# Redesigning a two-helix minibinder against an EscN-like ATPase domain

What is the target? It is a T3SS EscN ATPase C-terminal domain-containing protein from Spirochaetota, possibly shown here as one domain of a longer chain. Type III secretion systems are the machines with which many bacteria export proteins, and their ATPases help drive that export.

Target sequence: MTGPVTQKAMGILRRLVATYEESEDMINIGAYVKGSNPAIDEAISKRQAIEEFLIQAVEEQSTTVETLRRLGEIAGLSIPSAEIGAYDHGSMAVVLGAGLTSP

Where does the binder sit? It lies mainly across target helices, on greasy residues such as Met10, Val17, Leu54, Ile55 and Val58, with charged Arg14, Glu21 and Glu51 among them. The loop from Gln61 to Thr63, the chain start at Met1 and Thr2, and Tyr87 complete the site.

What is the starting binder? It is a 63-residue minibinder that uses two helices. Helix 1 packs Leu10, Met17 and Leu18 on the target and pairs Glu6 with target Arg14; helix 2 brings residues such as Asn51, Lys54, Ile58 and Phe59.

Starting binder sequence: SMSPEEAKELAAKLVKMLKKKVKEILKEEKKKGKKGVKEKKKRLEKQIPNNGRKLLSIFAPAA

Folding the sequences together gives this model.
């Protein structure tokens, strides 16, 4: 079960990626005038951070906890530790849930 | 919350972004004559699918 702050952060990420993709051709050829659209400005400003995060995560093989913390930073949110911990239990819950409910 | 289809789409887009960015970085490093680019390429290419699976598990946890 995904917590509310985590859900918001994922939604923000999805929107940033979609906005950038919709505007990518205009951005790449230099036709976009910075300041013209706040949503596009935000998507541009976050795109590099998203890419750097993805590269760093692959190079360092980041854990789920680290990935979620950095996702929150990109979204401008502080994801509570309780929500992150639920993800670890969610990822482990298939294995541990069977063990935790065993008599 | 995201539907499972929306989560898969987002994860796939992030993997595509990652592949493209890795290719660009390695191309520039090779052009600049940096050492170890072939080994770095092998390492990063192996890790990209693992990262995609992690992202999918985050976006669409089994619940």

How are effects judged? Every effect reported here rests on an interface score computed from a predicted structure; neither the structures nor the outcomes are measured. A mutant predicted to be better becomes the new parent sequence; otherwise the parent sequence stays as it is.

## Met17Ile/Phe59Met/Pro61Ala

Would you be able to tell me whether Met17Ile/Phe59Met/Pro61Ala damages the interface between this binder and the target?

Prediction: No, it likely benefits binding, and all three substitutions enter the parent sequence. In helix 1, Ile17 keeps target Arg47 and Leu54 but gives up Val17. Near the end of helix 2, Met59 keeps Met10 but loses Leu13, while Ala61 packs on Tyr87 and its backbone hydrogen-bonds to Thr2. Binder Ser57 also gains a hydrogen bond to Tyr87. Small alanine may fit this end better than proline's rigid ring, but the substitutions come together, so none earns the credit alone.

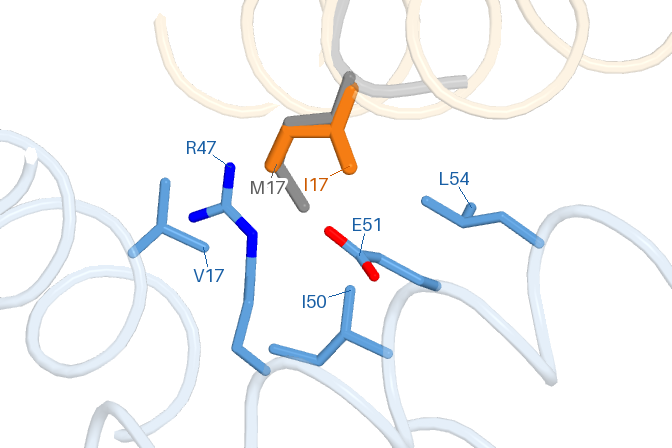
Close-up of Met17Ile, with the old side chain gray, the new one orange and target residues Val17, Arg47, Ile50, Glu51 and Leu54 blue. Dashes in these pictures mark polar contacts in a single prediction; only those that persist from model to model count as bonds in the text.

## Leu55Gln

Would the Leu55Gln variant hurt the binder's grip on the target?

Prediction: Yes, it would weaken binding by a large margin. Leu55 sits in helix 2 and packs on target Leu54 in the parent sequence. For the mutant, the model settles on no trustworthy placement, so there are no new contacts to compare. The likely reason is polarity: glutamine is a poor replacement for a greasy side chain facing another leucine.

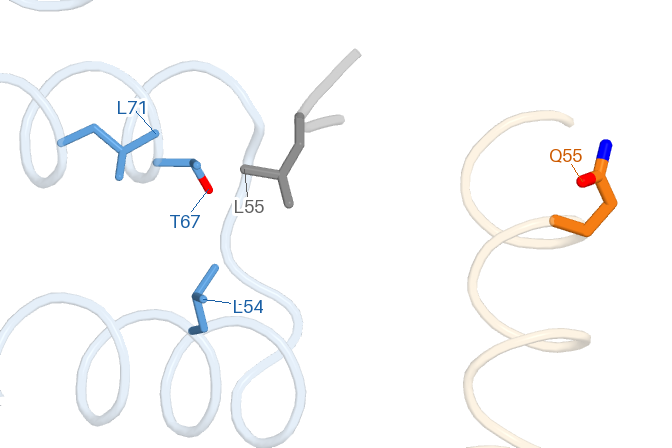
Close-up of Leu55Gln laid onto the earlier design's pose, with target residues Leu54, Thr67 and Leu71.

## Ala61Gln

Does Ala61Gln strengthen how the binder holds onto the target?

Prediction: No, binding gets weaker. Yet Gln61, near the end of helix 2, keeps both the backbone hydrogen bond to target Thr2 and the packing on Tyr87. Elsewhere, binder Met2 gains Met10 and Leu14 gains Leu54, while Ser57 loses its hydrogen bond to Tyr87. That loss is the only visible clue, and the contacts do not really explain the result.

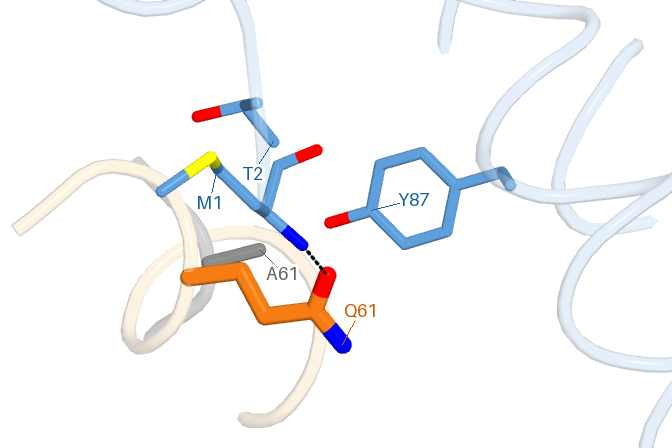
Close-up of Ala61Gln, with target residues Met1, Thr2 and Tyr87.

## Glu6Ile/Leu10Lys

Does Glu6Ile/Leu10Lys leave the binding affinity of the binder intact?

Prediction: No, affinity drops, and steeply. Both positions are in helix 1. In the parent sequence, Glu6 packs on target Arg14 and forms a salt bridge with it, while Leu10 packs on Arg14 and Val17. The mutant has no reliably modelled pose. Charge offers a plausible reason: the pair removes a negative partner for Arg14 and adds a positive lysine nearby. The two effects cannot be separated.

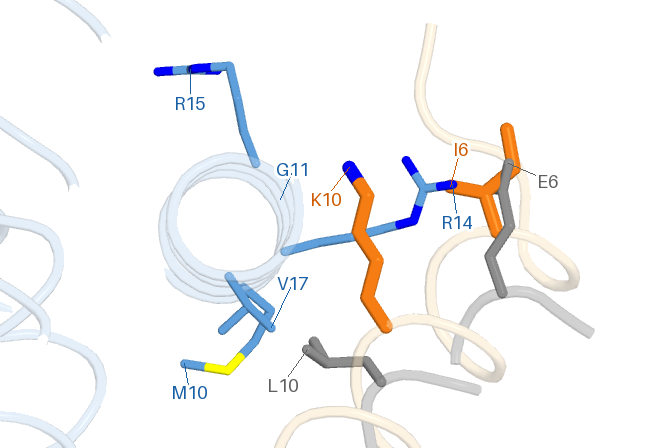
Close-up of Leu10Lys and Glu6Ile laid onto the earlier design's pose, with target residues Met10, Gly11, Arg14, Arg15 and Val17.

## Ala62Glu

Does Ala62Glu weaken or strengthen binding to the target?

Prediction: Weakens. Ala62, almost at the binder's last residue, packs on target Met10; Glu62 finds no lasting contact. The neighboring Ala61 also loses its backbone hydrogen bond to Thr2. New contacts, from Leu14 to Leu54 and from the backbone of Ile58 to Tyr87, do not make up for this in the prediction. A charged side chain is probably a poor match for greasy Met10.

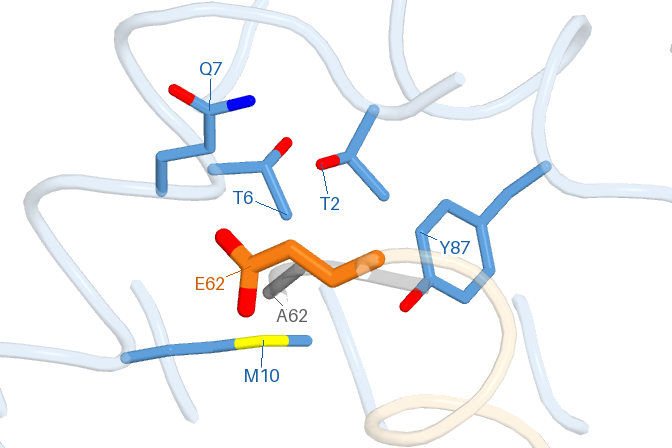
Close-up of Ala62Glu, with target residues Thr2, Thr6, Gln7, Met10 and Tyr87.

## Leu44Ala/Ala61Asp

Would you be able to tell me whether Leu44Ala/Ala61Asp damages the interface between this binder and the target?

Prediction: Yes, binding likely suffers, and badly. In helix 2, Leu44 only grazes target Val58 and Glu59, and Ala44 retains just a faint touch on Val58. Asp61 still packs on Tyr87 but loses the backbone hydrogen bond to Thr2. Binder Gln47 shifts its packing from Gln61 to Val58, and Ala62 now reaches Thr2. These modest changes do not account for so large a drop, nor do they show which substitution matters more.

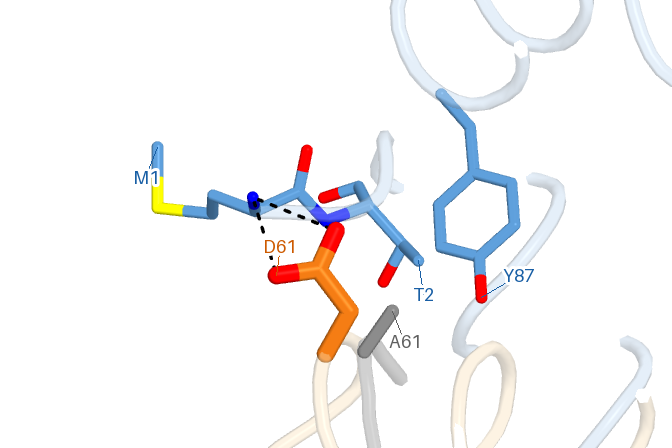
Close-up of Ala61Asp, with target residues Met1, Thr2 and Tyr87.

## Ile17Pro/Val22Ala/Leu55Arg

Would the Ile17Pro/Val22Ala/Leu55Arg variant hurt the binder's grip on the target?

Prediction: Yes, it would weaken binding greatly. In the parent sequence, Ile17 packs on target Arg47 and Leu54, Val22 lightly touches Ile55, and Leu55 packs on Leu54. None of the replacements has a dependable modelled position. Proline tends to break helices, so Pro17 in the middle of helix 1 is a likely contributor, though the mutant does not isolate it from the others.

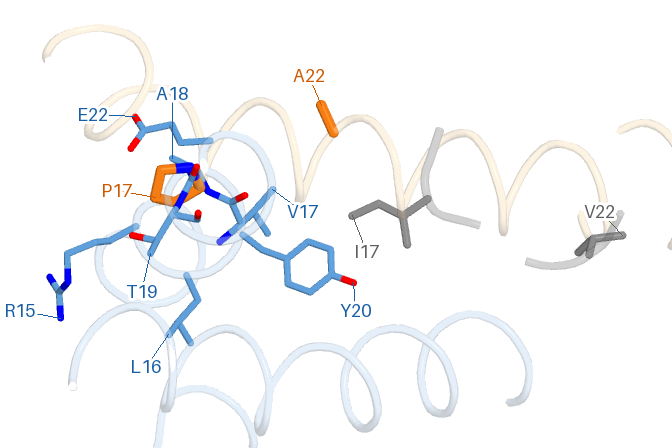
Close-up of Ile17Pro and Val22Ala laid onto the earlier design's pose, with target residues Arg15, Leu16, Val17, Ala18, Thr19, Tyr20 and Glu22.

## Pro49Ala/Asn51Leu

Does Pro49Ala/Asn51Leu strengthen how the binder holds onto the target?

Prediction: Yes, it strengthens binding, and both substitutions join the parent sequence. Position 49, in helix 2, has no lasting target contact before or after. Asn51 packs on target Val58, whereas Leu51 packs on both Ala57 and Val58. The Gln47 side chain gains a hydrogen bond to the backbone of Val58, and Ala61 adds a backbone-to-backbone hydrogen bond with Thr2. Leucine probably suits this greasy patch better than polar asparagine, but the share owed to Pro49Ala is unknown.

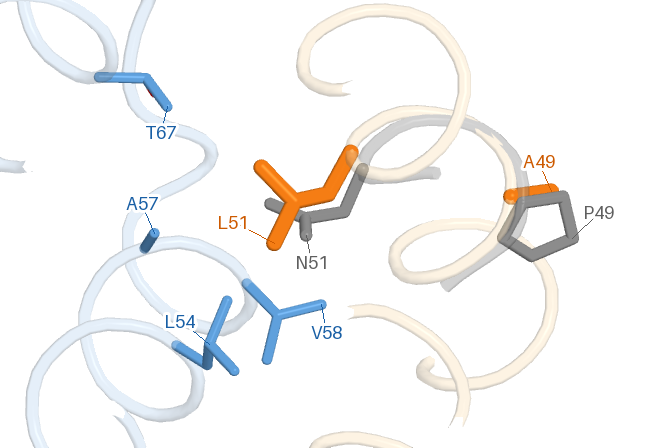
Close-up of Asn51Leu and Pro49Ala, with target residues Leu54, Ala57, Val58 and Thr67.

## Glu6Leu/Ala62Thr

Does Glu6Leu/Ala62Thr leave the binding affinity of the binder intact?

Prediction: No, affinity drops. Leu6 barely meets target Arg14 and cannot replace the salt bridge that Glu6 makes there. Thr62 keeps Met10 and adds Thr2, but Ala61 loses its hydrogen bonds to Thr2, and Lys13 no longer packs on Glu21. Losing the charge pairing at Arg14 is a reasonable explanation, although the substitutions are not tested apart.

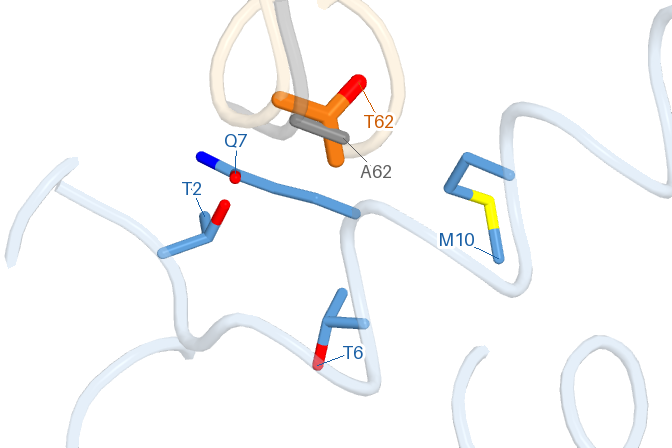
Close-up of Ala62Thr, with target residues Thr2, Thr6, Gln7 and Met10.

## Lys54Ile

Does Lys54Ile weaken or strengthen binding to the target?

Prediction: Strengthens, and Ile54 becomes part of the parent sequence. In helix 2, the Lys54 side chain hydrogen-bonds to the backbone of target Ser62 and packs on Thr64. Ile54 gives up that hydrogen bond but packs on both Thr64 and Thr67, while the backbone of Ile58 gains a hydrogen bond to Tyr87. The inference is that greasy packing is worth more here than lysine's polar contact. As a lone substitution, this one can take the credit.

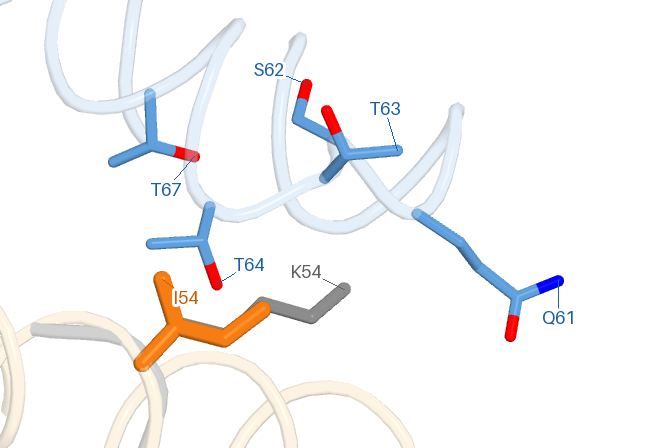
Close-up of Lys54Ile, with target residues Gln61, Ser62, Thr63, Thr64 and Thr67.

## Leu18Ala/Gln47Asn

Would you be able to tell me whether Leu18Ala/Gln47Asn damages the interface between this binder and the target?

Prediction: No, binding likely holds. In helix 1, Leu18 packs on target Leu54, Ile55 and Val58; smaller Ala18 only brushes Leu54 and Val58. In helix 2, Asn47 keeps the hydrogen bond to the backbone of Val58 and adds one to Gln61. Binder Leu44 gains packing on Val58 and Glu59, though Leu51 loses Val58. The gains around helix 2 may offset the bulk lost at position 18.

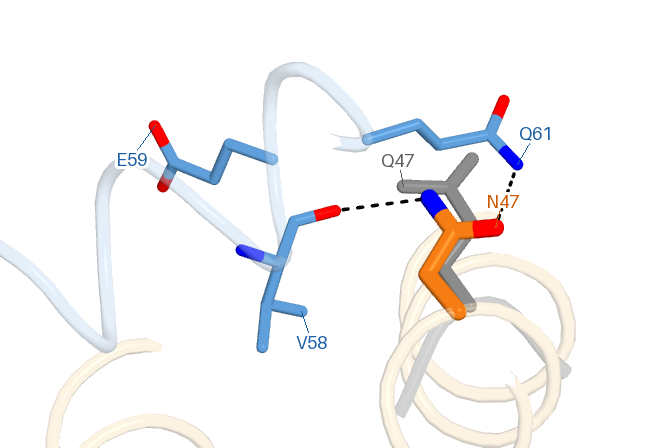
Close-up of Gln47Asn, with target residues Val58, Glu59 and Gln61.

## Ala61Gly

Would the Ala61Gly variant hurt the binder's grip on the target?

Prediction: No, binding should hold steady. Ala61 packs on target Tyr87 and has backbone hydrogen bonds with Thr2. Gly61, which has no side chain beyond a hydrogen, loses the packing and the backbone-to-backbone bond, but its backbone still hydrogen-bonds to Thr2. Alanine's small contact with Tyr87 therefore seems dispensable.

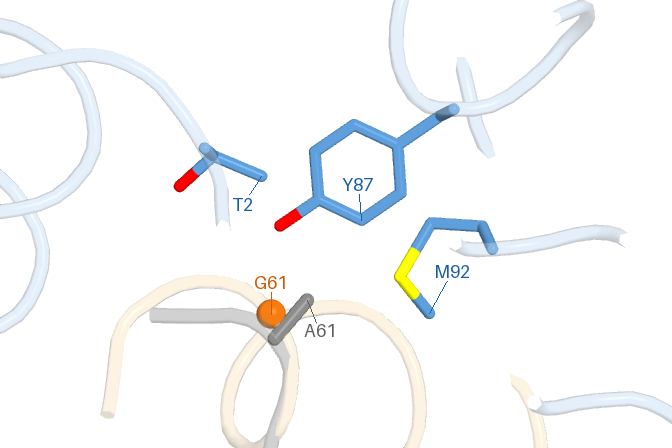
Close-up of Ala61Gly, with target residues Thr2, Tyr87 and Met92.

## Glu6Phe/Leu51Tyr/Leu55Phe

Does Glu6Phe/Leu51Tyr/Leu55Phe strengthen how the binder holds onto the target?

Prediction: No, binding gets much weaker. Phe6 still packs on target Arg14 but has no salt bridge. Tyr51 keeps Ala57 and Val58, and its side chain adds hydrogen bonds to the backbone of Ala57 and Ser62; Phe55 packs more firmly on Leu54 and Thr67. Meanwhile, binder Leu10 loses Val17, and Gln47 loses its hydrogen bond to Val58. The bulky rings may disturb their neighbors, but the mutant cannot say which one does the harm.

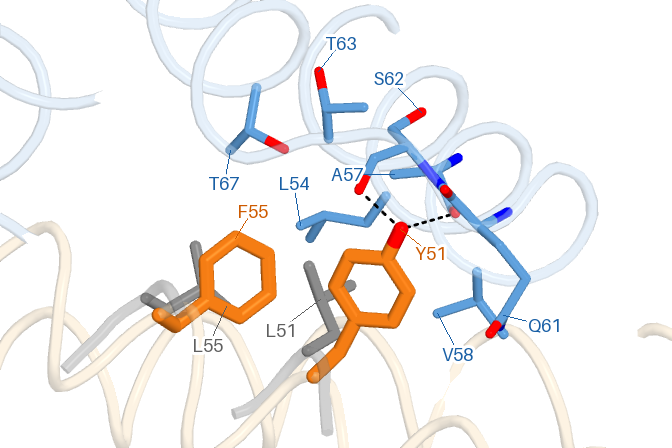
Close-up of Leu51Tyr and Leu55Phe, with target residues Leu54, Ala57, Val58, Gln61, Ser62, Thr63 and Thr67.

## Glu6Asp/Leu10Tyr/Leu51Phe

Does Glu6Asp/Leu10Tyr/Leu51Phe leave the binding affinity of the binder intact?

Prediction: No, affinity drops sharply. Asp6 keeps the salt bridge with target Arg14 but loses the packing. Tyr10 still packs on Arg14 and Val17, and its side chain hydrogen-bonds to the backbone of Arg14. Phe51 trades Val58 for Phe53, Leu54 and Thr67 while keeping Ala57, and binder Ile54 loses Thr67. Phe51's size may crowd out Ile54, though the blame cannot be assigned with confidence.

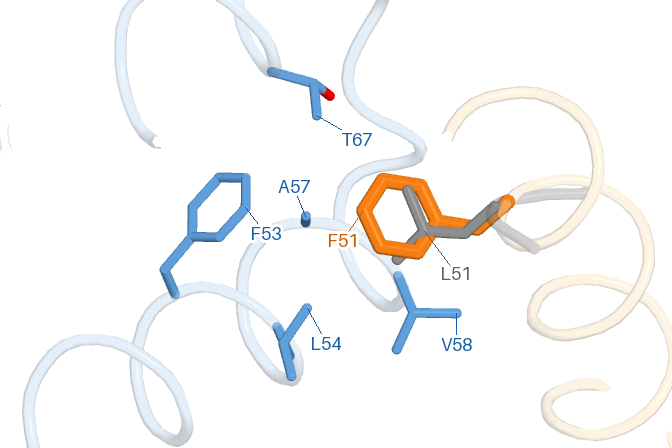
Close-up of Leu51Phe, with target residues Phe53, Leu54, Ala57, Val58 and Thr67.

## Ala61Lys

Does Ala61Lys weaken or strengthen binding to the target?

Prediction: Neither; it's steady. Lys61 keeps the packing on target Tyr87 but loses the backbone hydrogen bonds with Thr2. Those bonds, then, do not appear essential on their own in this parent sequence.

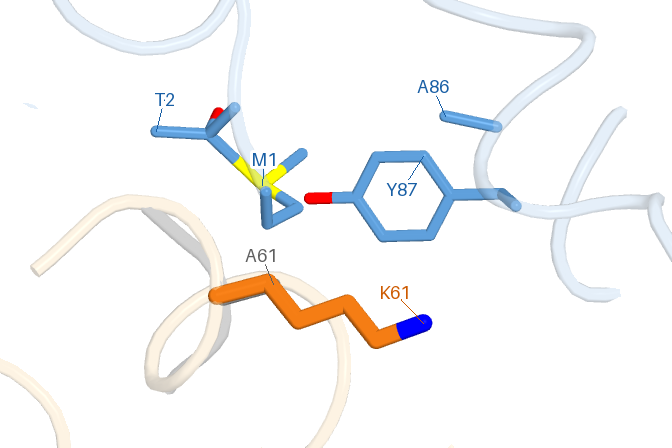
Close-up of Ala61Lys, with target residues Met1, Thr2, Ala86 and Tyr87.

## Leu10Thr/Leu18Met/Leu51Ala

Would you be able to tell me whether Leu10Thr/Leu18Met/Leu51Ala damages the interface between this binder and the target?

Prediction: No, binding likely holds. Thr10 keeps target Arg14 but loses Val17; Met18 keeps Leu54 and Val58 but loses Ile55; Ala51 only skims Val58. Binder Met2 gains packing on Met10. That single gain looks small beside the losses, so the contacts do not explain why the prediction stays level.

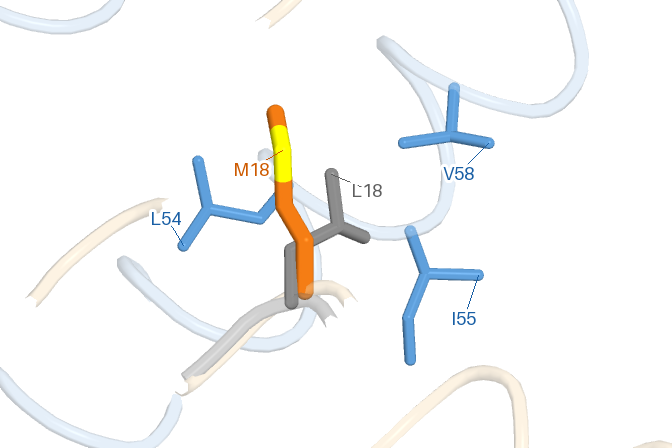
Close-up of Leu18Met, with target residues Leu54, Ile55 and Val58.

## Leu10Glu/Gln47Tyr

Would the Leu10Glu/Gln47Tyr variant hurt the binder's grip on the target?

Prediction: Yes, it would weaken binding severely. The parent sequence has Leu10 on target Arg14 and Val17, and Gln47 on Gln61 with a side-chain hydrogen bond to the backbone of Val58. The mutant yields no pose worth trusting. Charged Glu10 is probably a poor substitute for leucine's packing on Val17, but Tyr47 may be equally at fault.

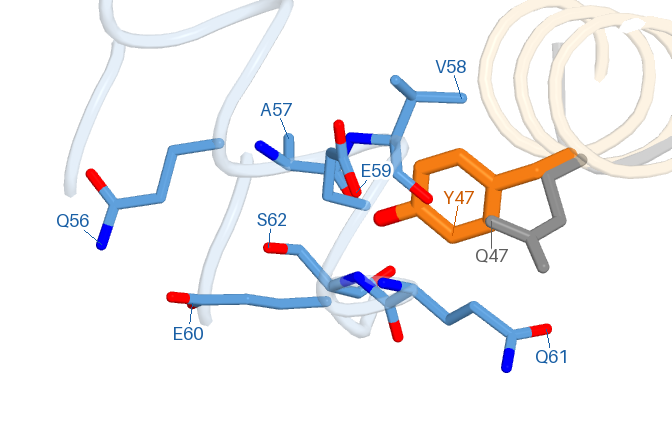
Close-up of Gln47Tyr laid onto the earlier design's pose, with target residues Gln56, Ala57, Val58, Glu59, Glu60, Gln61 and Ser62.

## The final design

Which sequence is best overall? It is the parent sequence that arose with Lys54Ile, carrying Met17Ile, Pro49Ala, Asn51Leu, Lys54Ile, Phe59Met and Pro61Ala. It is predicted to bind far better than the starting design, with a confidently modelled interface.

Final binder sequence: SMSPEEAKELAAKLVKILKKKVKEILKEEKKKGKKGVKEKKKRLEKQIANLGRILLSIMAAAA

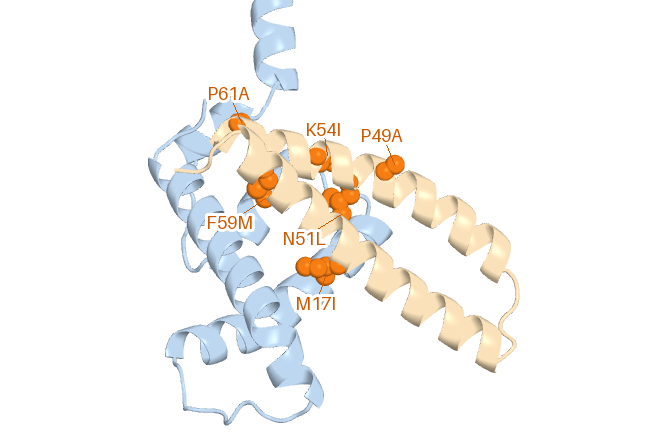
The whole final complex, with the target pale blue, the binder pale orange and the side chains that differ from the start shown as orange spheres.

## What this target wants from a binder

Which positions carry the interface? In helix 1, the predictions favor glutamate at position 6 for target Arg14: every mutant that replaces it fares worse, though always alongside other substitutions. Leu10 is best kept from charge; lysine and glutamate appear only in mutants that fall far behind, while threonine is tolerated in one combination. Position 17 accepts isoleucine, and proline there is a risk. Position 18 tolerates alanine or methionine in combination.

What does helix 2 need? Leucine at 55 is the clearest requirement, since glutamine alone is predicted to be very damaging. Isoleucine at 54 is favored for packing on Thr64 and Thr67. Position 51 suits leucine, and alanine is tolerated in combination, but tyrosine and phenylalanine appear only in mutants that do much worse.

What about the end of the chain? Position 61 accepts alanine, glycine or lysine, while glutamine is predicted to weaken binding, so size and polarity alone make no simple rule. Position 62 favors small alanine against Met10, and glutamate should be avoided.

What is the general lesson? The predictions favor greasy side chains of moderate size along the helices, a negative charge opposite Arg14, and caution with added charge or bulky rings where the binder already packs well.